# Side-chain swaps in a minibinder for the Rubrobacter glycerol-3-phosphate responsive antiterminator

The target is the glycerol-3-phosphate responsive antiterminator from Rubrobacter.

Target sequence: MRRSAEHTTAGFLEDLKLRPVVPAVRGNEAALESALAGDYAAVFVLGGDPFRLIERAGRLARRPRICVNLDLVGGVAADAAGVRFLARHLDGVISTHRHIIELARSAGVMTIQRLFAIDSVAVERGLRLVRKTGPDLVEILPALAYPEIASRYHESLSQPVLAGGLLKEIGCVREILAAGAVGVSTSHEPLWRFTLDKRSRTR

Starting binder: MTEEEELEEELKEEEKEIERQFKEELDYYASDDDDDDDDDNSEEDKKRMREKLKEMLRRVRREIRRRIARRS

Folding the sequences together gives this model.
């Protein structure tokens, strides 16, 4: 039963309605500190040492959800024990690998399947993969590829979509959200504080 | 260095990082054998997919530059 992950996912989606930009951080301690201090729906950690991350997170009385890309961090085995360890301390797992998503689902943590939308063949393969793995959310890379494939995605799948990669400009964020993504991820700190005006939200 | 030159360097750096991540994930699929779609990813197929990603990222970078230039 995945009730803990369902609760985490529902809260994440609700928070994205106001703050749809998720900080993405790789190994930069100052950026991580800044992201964890903010009122974001989540922070995506795409590198660095997960043990130091857990220690830092444990010292915070209040923090955003923390999701770790298990493909990109070091020091934690990509197996059942490693995933269960992360699930006890963190809120989500990000991966392109089916078995990692399945292990994370079994551990009861929120799951985010990453897909690279390089062409129509890759997109179709990714859709089949997501049907088999059943993640809680999907992240499409690069971010500007998402509007071009949004119709095809939503004809086939119901999982909410995040878009990430090469996201540096606010108009791109607006276009991606208008195309149906529930949020975006970016390492570009000037975009992190973007919020949707309450009068403009329609969902 | 100008703001435009700094942005260009940031985009190129992120492009390279995305390419590196994609290559690592293609190699991970092969070593982990966790793709049950039975798609046979030869080394030639992996190379082709990486080149397609490079081309897409270049197009996206140009589009990002274009949008920023028009808004400034």
């Amino acid at each position: 039963m995945r009730r803990s992950a369902e609760h985490t996912t529902a809260g994440f989606l609700e928070d994205l309605k106001l703050r749809p930009v998720v900080p993405a951080v790789r190994g930069n301690e100052a950026a991580l500190e800044s992201a964890l201090a903010g009122d974001y729906a989540a922070v995506f950690v795409l590198g660095g040492d997960p043990f130091r991350l857990i220690e830092r997170a444990g010292r915070l009385a209040r923090r955003p959800r923390i999701c770790v890309n298990l493909d990109l961090v070091g020091g934690v085995a990509a197996d059942a024990a490693g995933v269960r360890f992360l699930a006890r301390h963190l809120d989500g797992v990000i991966s392109t690998h089916r078995h990692i998503i399945e292990l994370a689902r079994s551990a009861g943590v929120m799951t985010i399947q990453r897909l690279f939308a390089i062409d129509s063949v890759a997109v179709e393969r990714g859709l089949r993969l997501v049907r088999k793995t059943g993640p809680d959310l999907v992240e499409i890379l690069p971010a500007l590829a998402y509007p071009e494939i949004a119709s095809r995605y939503h004809e086939s799948l119901s999982q909410p979509v995040l878009a990430g990669g090469l996201l540096k400009e606010i108009g791109c964020v607006r276009e991606i959200l208008a195309a149906g993504a529930v949020g975006v991820s970016t390492s570009h700190e000037p975009l992190w504080r973007f919020t949707l005006d309450k009068r403009s939200r329609t969902r | 260095m100008t703001e435009e030159e700094e942005l260009e360097e940031e985009l190129k750096e992120e492009e390279k990082e995305i390419e590196r991540q994609f290559k690592e994930e293609l190699d991970y699929y092969a070593s982990d054998d966790d793709d049950d779609d039975d798609d046979d990813n030869s080394e030639e197929d992996k190379k082709r997919m990486r080149e397609k990603l490079k081309e897409m990222l270049r197009r996206v970078r140009r589009e990002i530059r274009r949008r920023i230039a028009r808004r400034s």

All structures here are predicted, and every verdict on binding is computed from them rather than measured.

## Round 1: D32N + D36V + I64F + R71N

In the starting binder, Asp36 and Arg71 form salt bridges with the target's Lys132 and Glu169, respectively. Ile64 grazes target Leu144, Leu166 and Lys168, while Asp32 has no lasting partner.

The predicted effect is negative, so the start remains the running best. Phe64 settles against Lys168 and Glu169, and Asn71 hydrogen-bonds to Glu169, but both salt bridges disappear. Losing them may be the cost, though no swap is isolated.

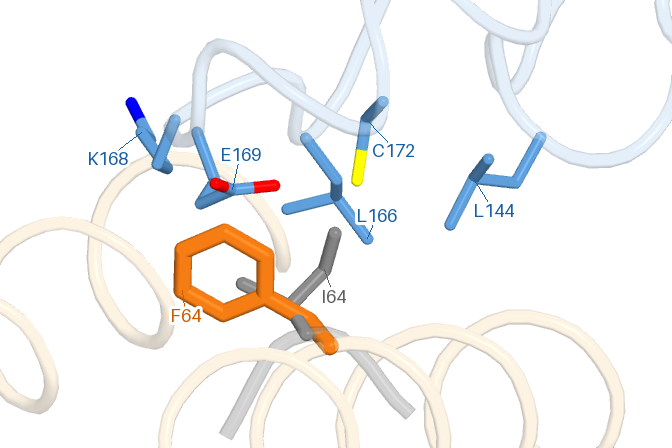
I64F near target Lys168 and Glu169, with the old side chain gray, the new one orange and target residues blue. Throughout, dashed lines are the polar contacts of just the one model drawn; the text counts only contacts that most of the models share.

## Round 2: I68L

Ile68, on the binder's second helix, rests against target Glu169.

The model finds binding about as likely as before, and Ile68 stays. Leucine keeps that contact, suggesting this spot is indifferent to where the side chain branches.

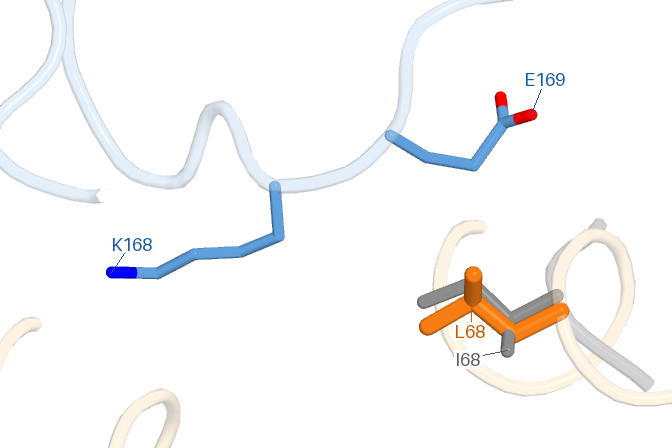
I68L beside target Lys168 and Glu169.

## Round 3: E25Q

Glu25, on the binder's first helix, hydrogen-bonds to target Thr96 and forms a salt bridge with Arg114, close to the negatively charged Asp71.

This variant is expected to be a stronger binder and becomes the running best. Gln25 hydrogen-bonds to the Thr96 backbone and touches Phe116, while binder Glu14 and Glu17 gain salt bridges to target Arg26. A neutral amide probably relieves repulsion from Asp71, which may outweigh losing the Arg114 bridge.

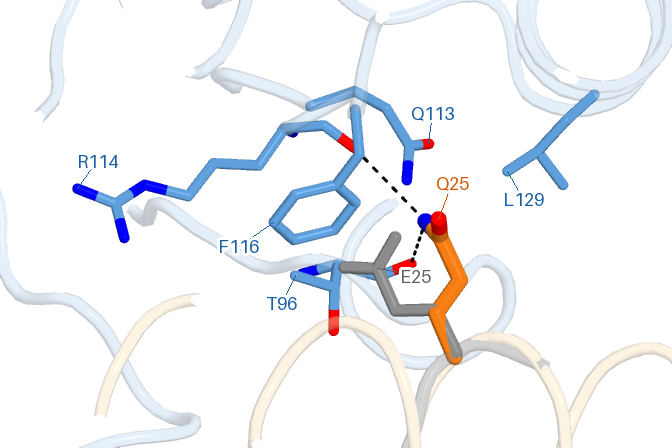
E25Q near target Thr96, Arg114 and Phe116, with the old binder overlaid on the new pose.

## Round 4: I18M

The binder's Ile18 lies against the hydrophobic target residues Phe116 and Leu141.

Predicted binding hardly moves, and the swap is set aside. The longer methionine also reaches Gly165 and Leu166, but binder Glu14 loses its bridge to Arg26. Gains and losses may cancel.

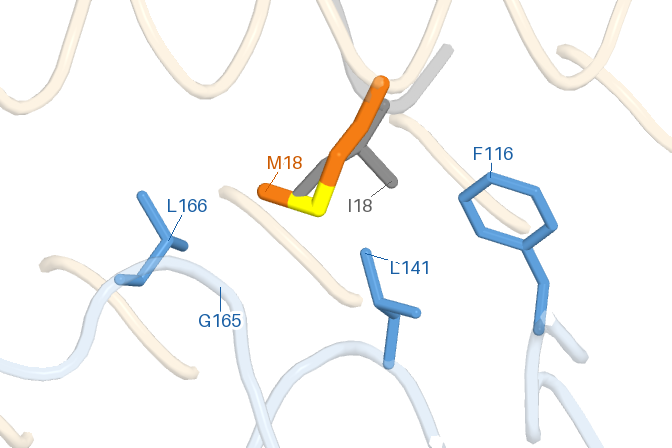
I18M among target Phe116, Leu141, Gly165 and Leu166.

## Round 5: L7I + F22M + E24Y + I64K

Binder Leu7 touches target Lys168, Phe22 covers Phe116 and Ile118, Glu24 brushes His97, and Ile64 meets Leu144 and Lys168.

The predicted effect is neutral, leaving the running best unchanged. Ile7 adds His188, Met22 adds Pro142, and Tyr24 lies against Thr96 and His97. However, Lys64 only skims Glu169, and the binder shifts, with Gln25 losing its hold on Thr96. The new contacts may merely replace the old.

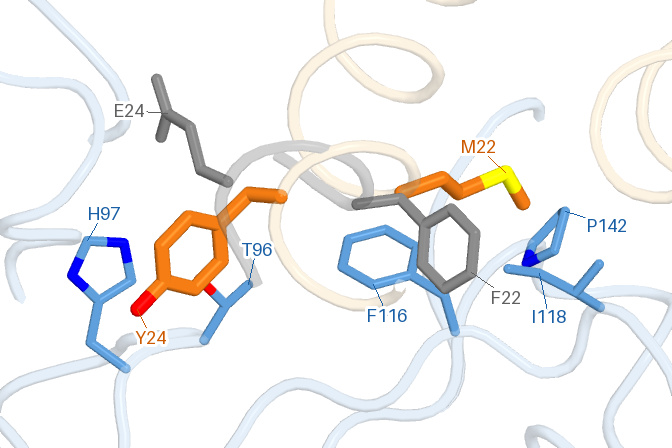
F22M and E24Y with target Thr96, His97, Phe116, Ile118 and Pro142.

## Round 6: Y28R

The ring of binder Tyr28 sits against target His97 and His99.

By the model, this variant is less likely to bind, so tyrosine stays. Arg28 leaves the histidines and hydrogen-bonds to the backbone of target Asp71 and Val73. Those bonds apparently do not make up for a ring resting on the histidine patch.

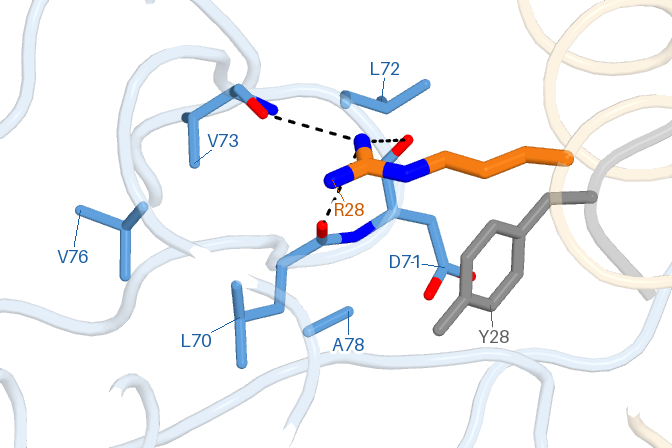
Y28R near target Asp71, Leu72 and Val73, with the old binder overlaid on the new pose.

## Round 7: Q25L + L53I + V60T + R67E

Binder Gln25 bonds to the target's Thr96 backbone, Leu53 contacts Ile118, and Val60 contacts Leu144 and Leu166. Arg67 forms a salt bridge with Glu175.

The result is expected to be a far weaker binder and is dropped. The model cannot place it reliably, so its contacts are unknown. Plausibly, Leu25 forfeits a hydrogen bond, Thr60 brings a hydroxyl to a greasy patch, and Glu67 repels Glu175, but their effects cannot be separated.

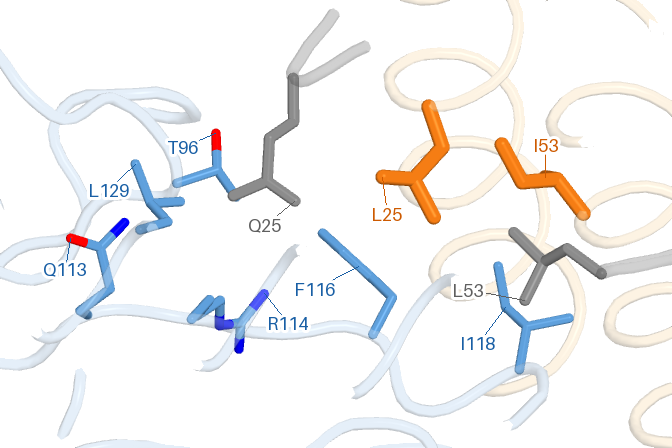
Q25L and L53I near target Thr96, Phe116 and Ile118, with the variant overlaid on the earlier design's pose.

## Round 8: M49Y

Met49, on the binder's second helix, leans on target Arg125.

Binding looks no more or less likely to the model, and Met49 remains. Tyrosine only brushes Ile118, Val121 and Arg125, suggesting a peripheral position with little to offer a ring.

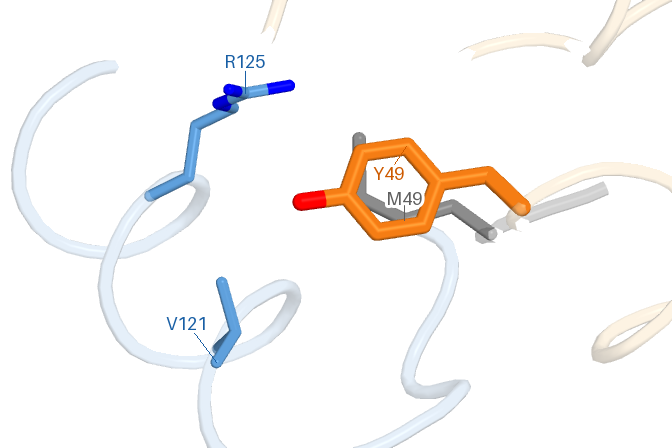
M49Y beside target Val121 and Arg125.

## Round 9: E24W

The binder's Glu24 makes only glancing contact with target His97.

The swap makes little predicted difference and is not kept. Tryptophan lies against Asp71 and His97, while binder Glu10 loses its salt bridge to Lys168, possibly offsetting the added contact.

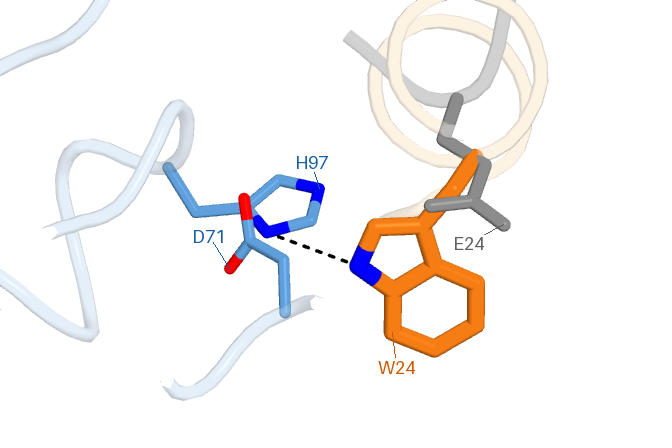
E24W beside target Asp71 and His97.

## Round 10: E17L

Binder Glu17 forms a salt bridge with target Arg26 and touches Leu72.

Expected binding strength is about the same, so Glu17 stays. Leucine still rests on Arg26, although neither it nor binder Glu14 bridges to that arginine. Binder Ile18 gains Gly165 and Leu166, so nonpolar contact may be compensating.

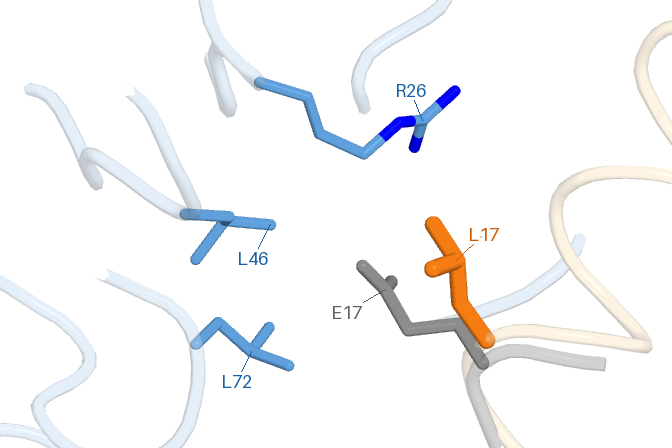
E17L near target Arg26, Leu46 and Leu72.

## Round 11: L11M + I18M + D39E + I64V

Binder Leu11 contacts target Leu166 and Lys168, Ile18 contacts Phe116 and Leu141, and Ile64 contacts Leu144 and Lys168. Asp39 has no consistent partner.

The predicted effect is positive, and all these swaps enter the running best. Met11 keeps leucine's contacts, Met18 extends to Gly165 and Leu166, Val64 retains Lys168, and Glu39 remains unengaged. Binder Gln21 gains a hydrogen bond to Asp71. Since I18M alone was neutral and made the same gains, the contacts do not explain the improvement.

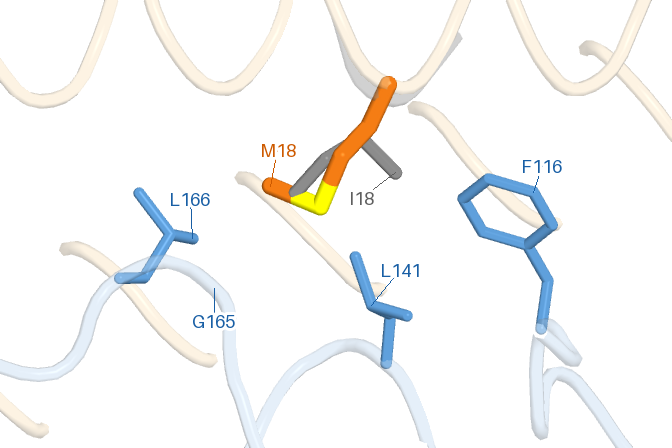
I18M with target Phe116, Leu141, Gly165 and Leu166.

## Round 12: Q21I

Binder Gln21 hydrogen-bonds to target Asp71 and Arg114 and also touches Leu72, Thr96 and Phe116.

The model rates this variant as about equally likely to bind, and Gln21 is retained. Isoleucine touches Asp71, Leu72, Thr96 and Phe116 without hydrogen bonding, so filling the space may matter more than polarity here.

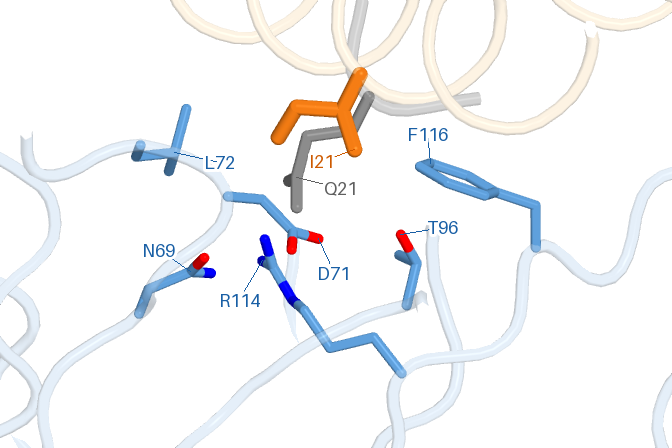
Q21I among target Asp71, Leu72, Thr96, Arg114 and Phe116.

## Round 13: F22L + E24Q + Q25H + R71Y

Binder Phe22 covers target Phe116 and Ile118, Glu24 grazes Asp71 and His97, Gln25 bonds to the Thr96 backbone, and Arg71 pairs with Glu169.

Together the swaps leave predicted binding level, and none is adopted. Leu22, Gln24 and His25 preserve their predecessors' contacts, including the backbone hydrogen bond. Tyr71 gives up its salt bridge, perhaps offset by a new one between binder Asp35 and target Lys132.

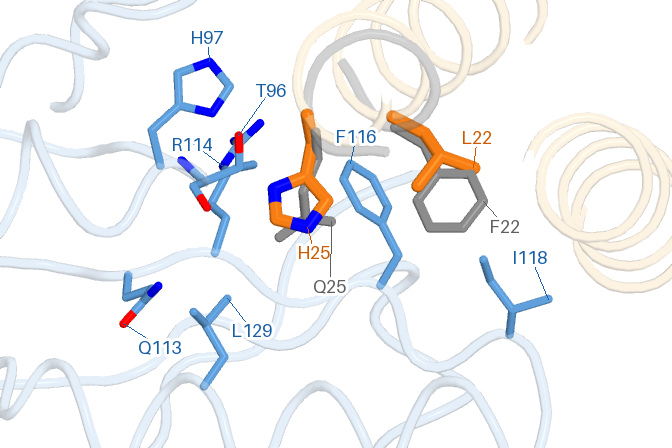
Q25H and F22L near target Thr96, Phe116 and Ile118.

## Round 14: Y28H

Binder Tyr28 again starts against target His97 and His99.

No clear change in binding is predicted, and tyrosine stays. His28 keeps His97 but loses His99, while binder Asp35 gains a bridge to Lys132. Given arginine's result, a ring that stays on this patch may be what counts.

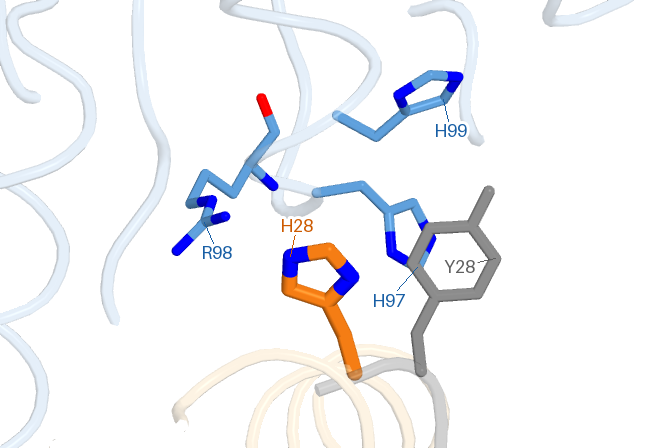
Y28H beside target His97, Arg98 and His99.

## Round 15: E10D + Q25L + K52F + R71H

Binder Glu10, Lys52 and Arg71 form salt bridges with target Lys168, Asp119 and Glu169, respectively. Gln25 bonds to the Thr96 backbone.

This combination is much less likely to bind, by the model, and is discarded. Asp10 bridges to both Lys168 and Arg26, but Phe52 trades its salt bridge for contact with Ile118, His71 disengages, and Leu25 only skims Thr96 and Phe116. The lost polar interactions may add up. Q25L appears in both steep declines, making it a suspect, though it is never tested alone.

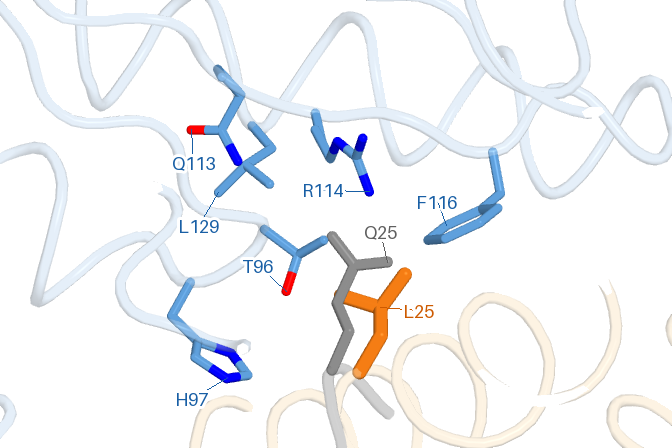
Q25L near target Thr96, Arg114 and Phe116.

## The best design

The round 11 design is the overall best, carrying L11M + I18M + E25Q + D39E + I64V. It is expected to be a stronger binder than the start, and its interface is confidently predicted.

Final binder: MTEEEELEEEMKEEEKEMERQFKEQLDYYASDDDDDDDEDNSEEDKKRMREKLKEMLRRVRREVRRRIARRS

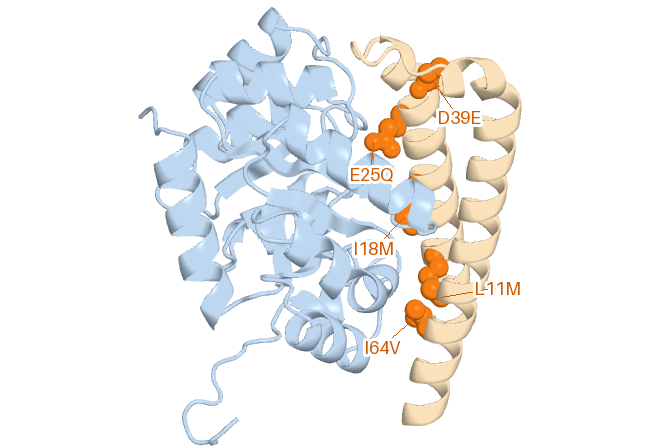
The final complex, with the target pale blue, the binder pale orange and side chains that differ from the start as orange spheres.

## What this target wants

The predictions favor a nonpolar core spanning both binder helices. Met11, Met18, Phe22, Leu53, Met56, Leu57 and Val60 together cover the target's Phe116, Ile118, Leu141, Pro142, Leu144 and Leu166.

At binder position 25, they favor a neutral side chain that can hydrogen-bond to the Thr96 backbone. Glutamine beats glutamate in a direct comparison, and histidine is tolerated alongside other swaps. Position 28 appears to want a ring, tyrosine or histidine, against target His97.

Around the core, the favored design matches charges: binder Glu10 and Glu14 with target Lys168, Lys52 with Asp119, Arg67 with Glu175, and Arg71 with Glu169. Their individual worth is uncertain, and Arg71's bridge is lost in round 13 without a net penalty. Binder positions 17, 21, 24, 49 and 68 each accept the single swap tried, without predicted gain.

The predictions argue against glutamate at 25 and arginine at 28. More tentatively, they discourage leucine at 25 and removing several salt bridges at once.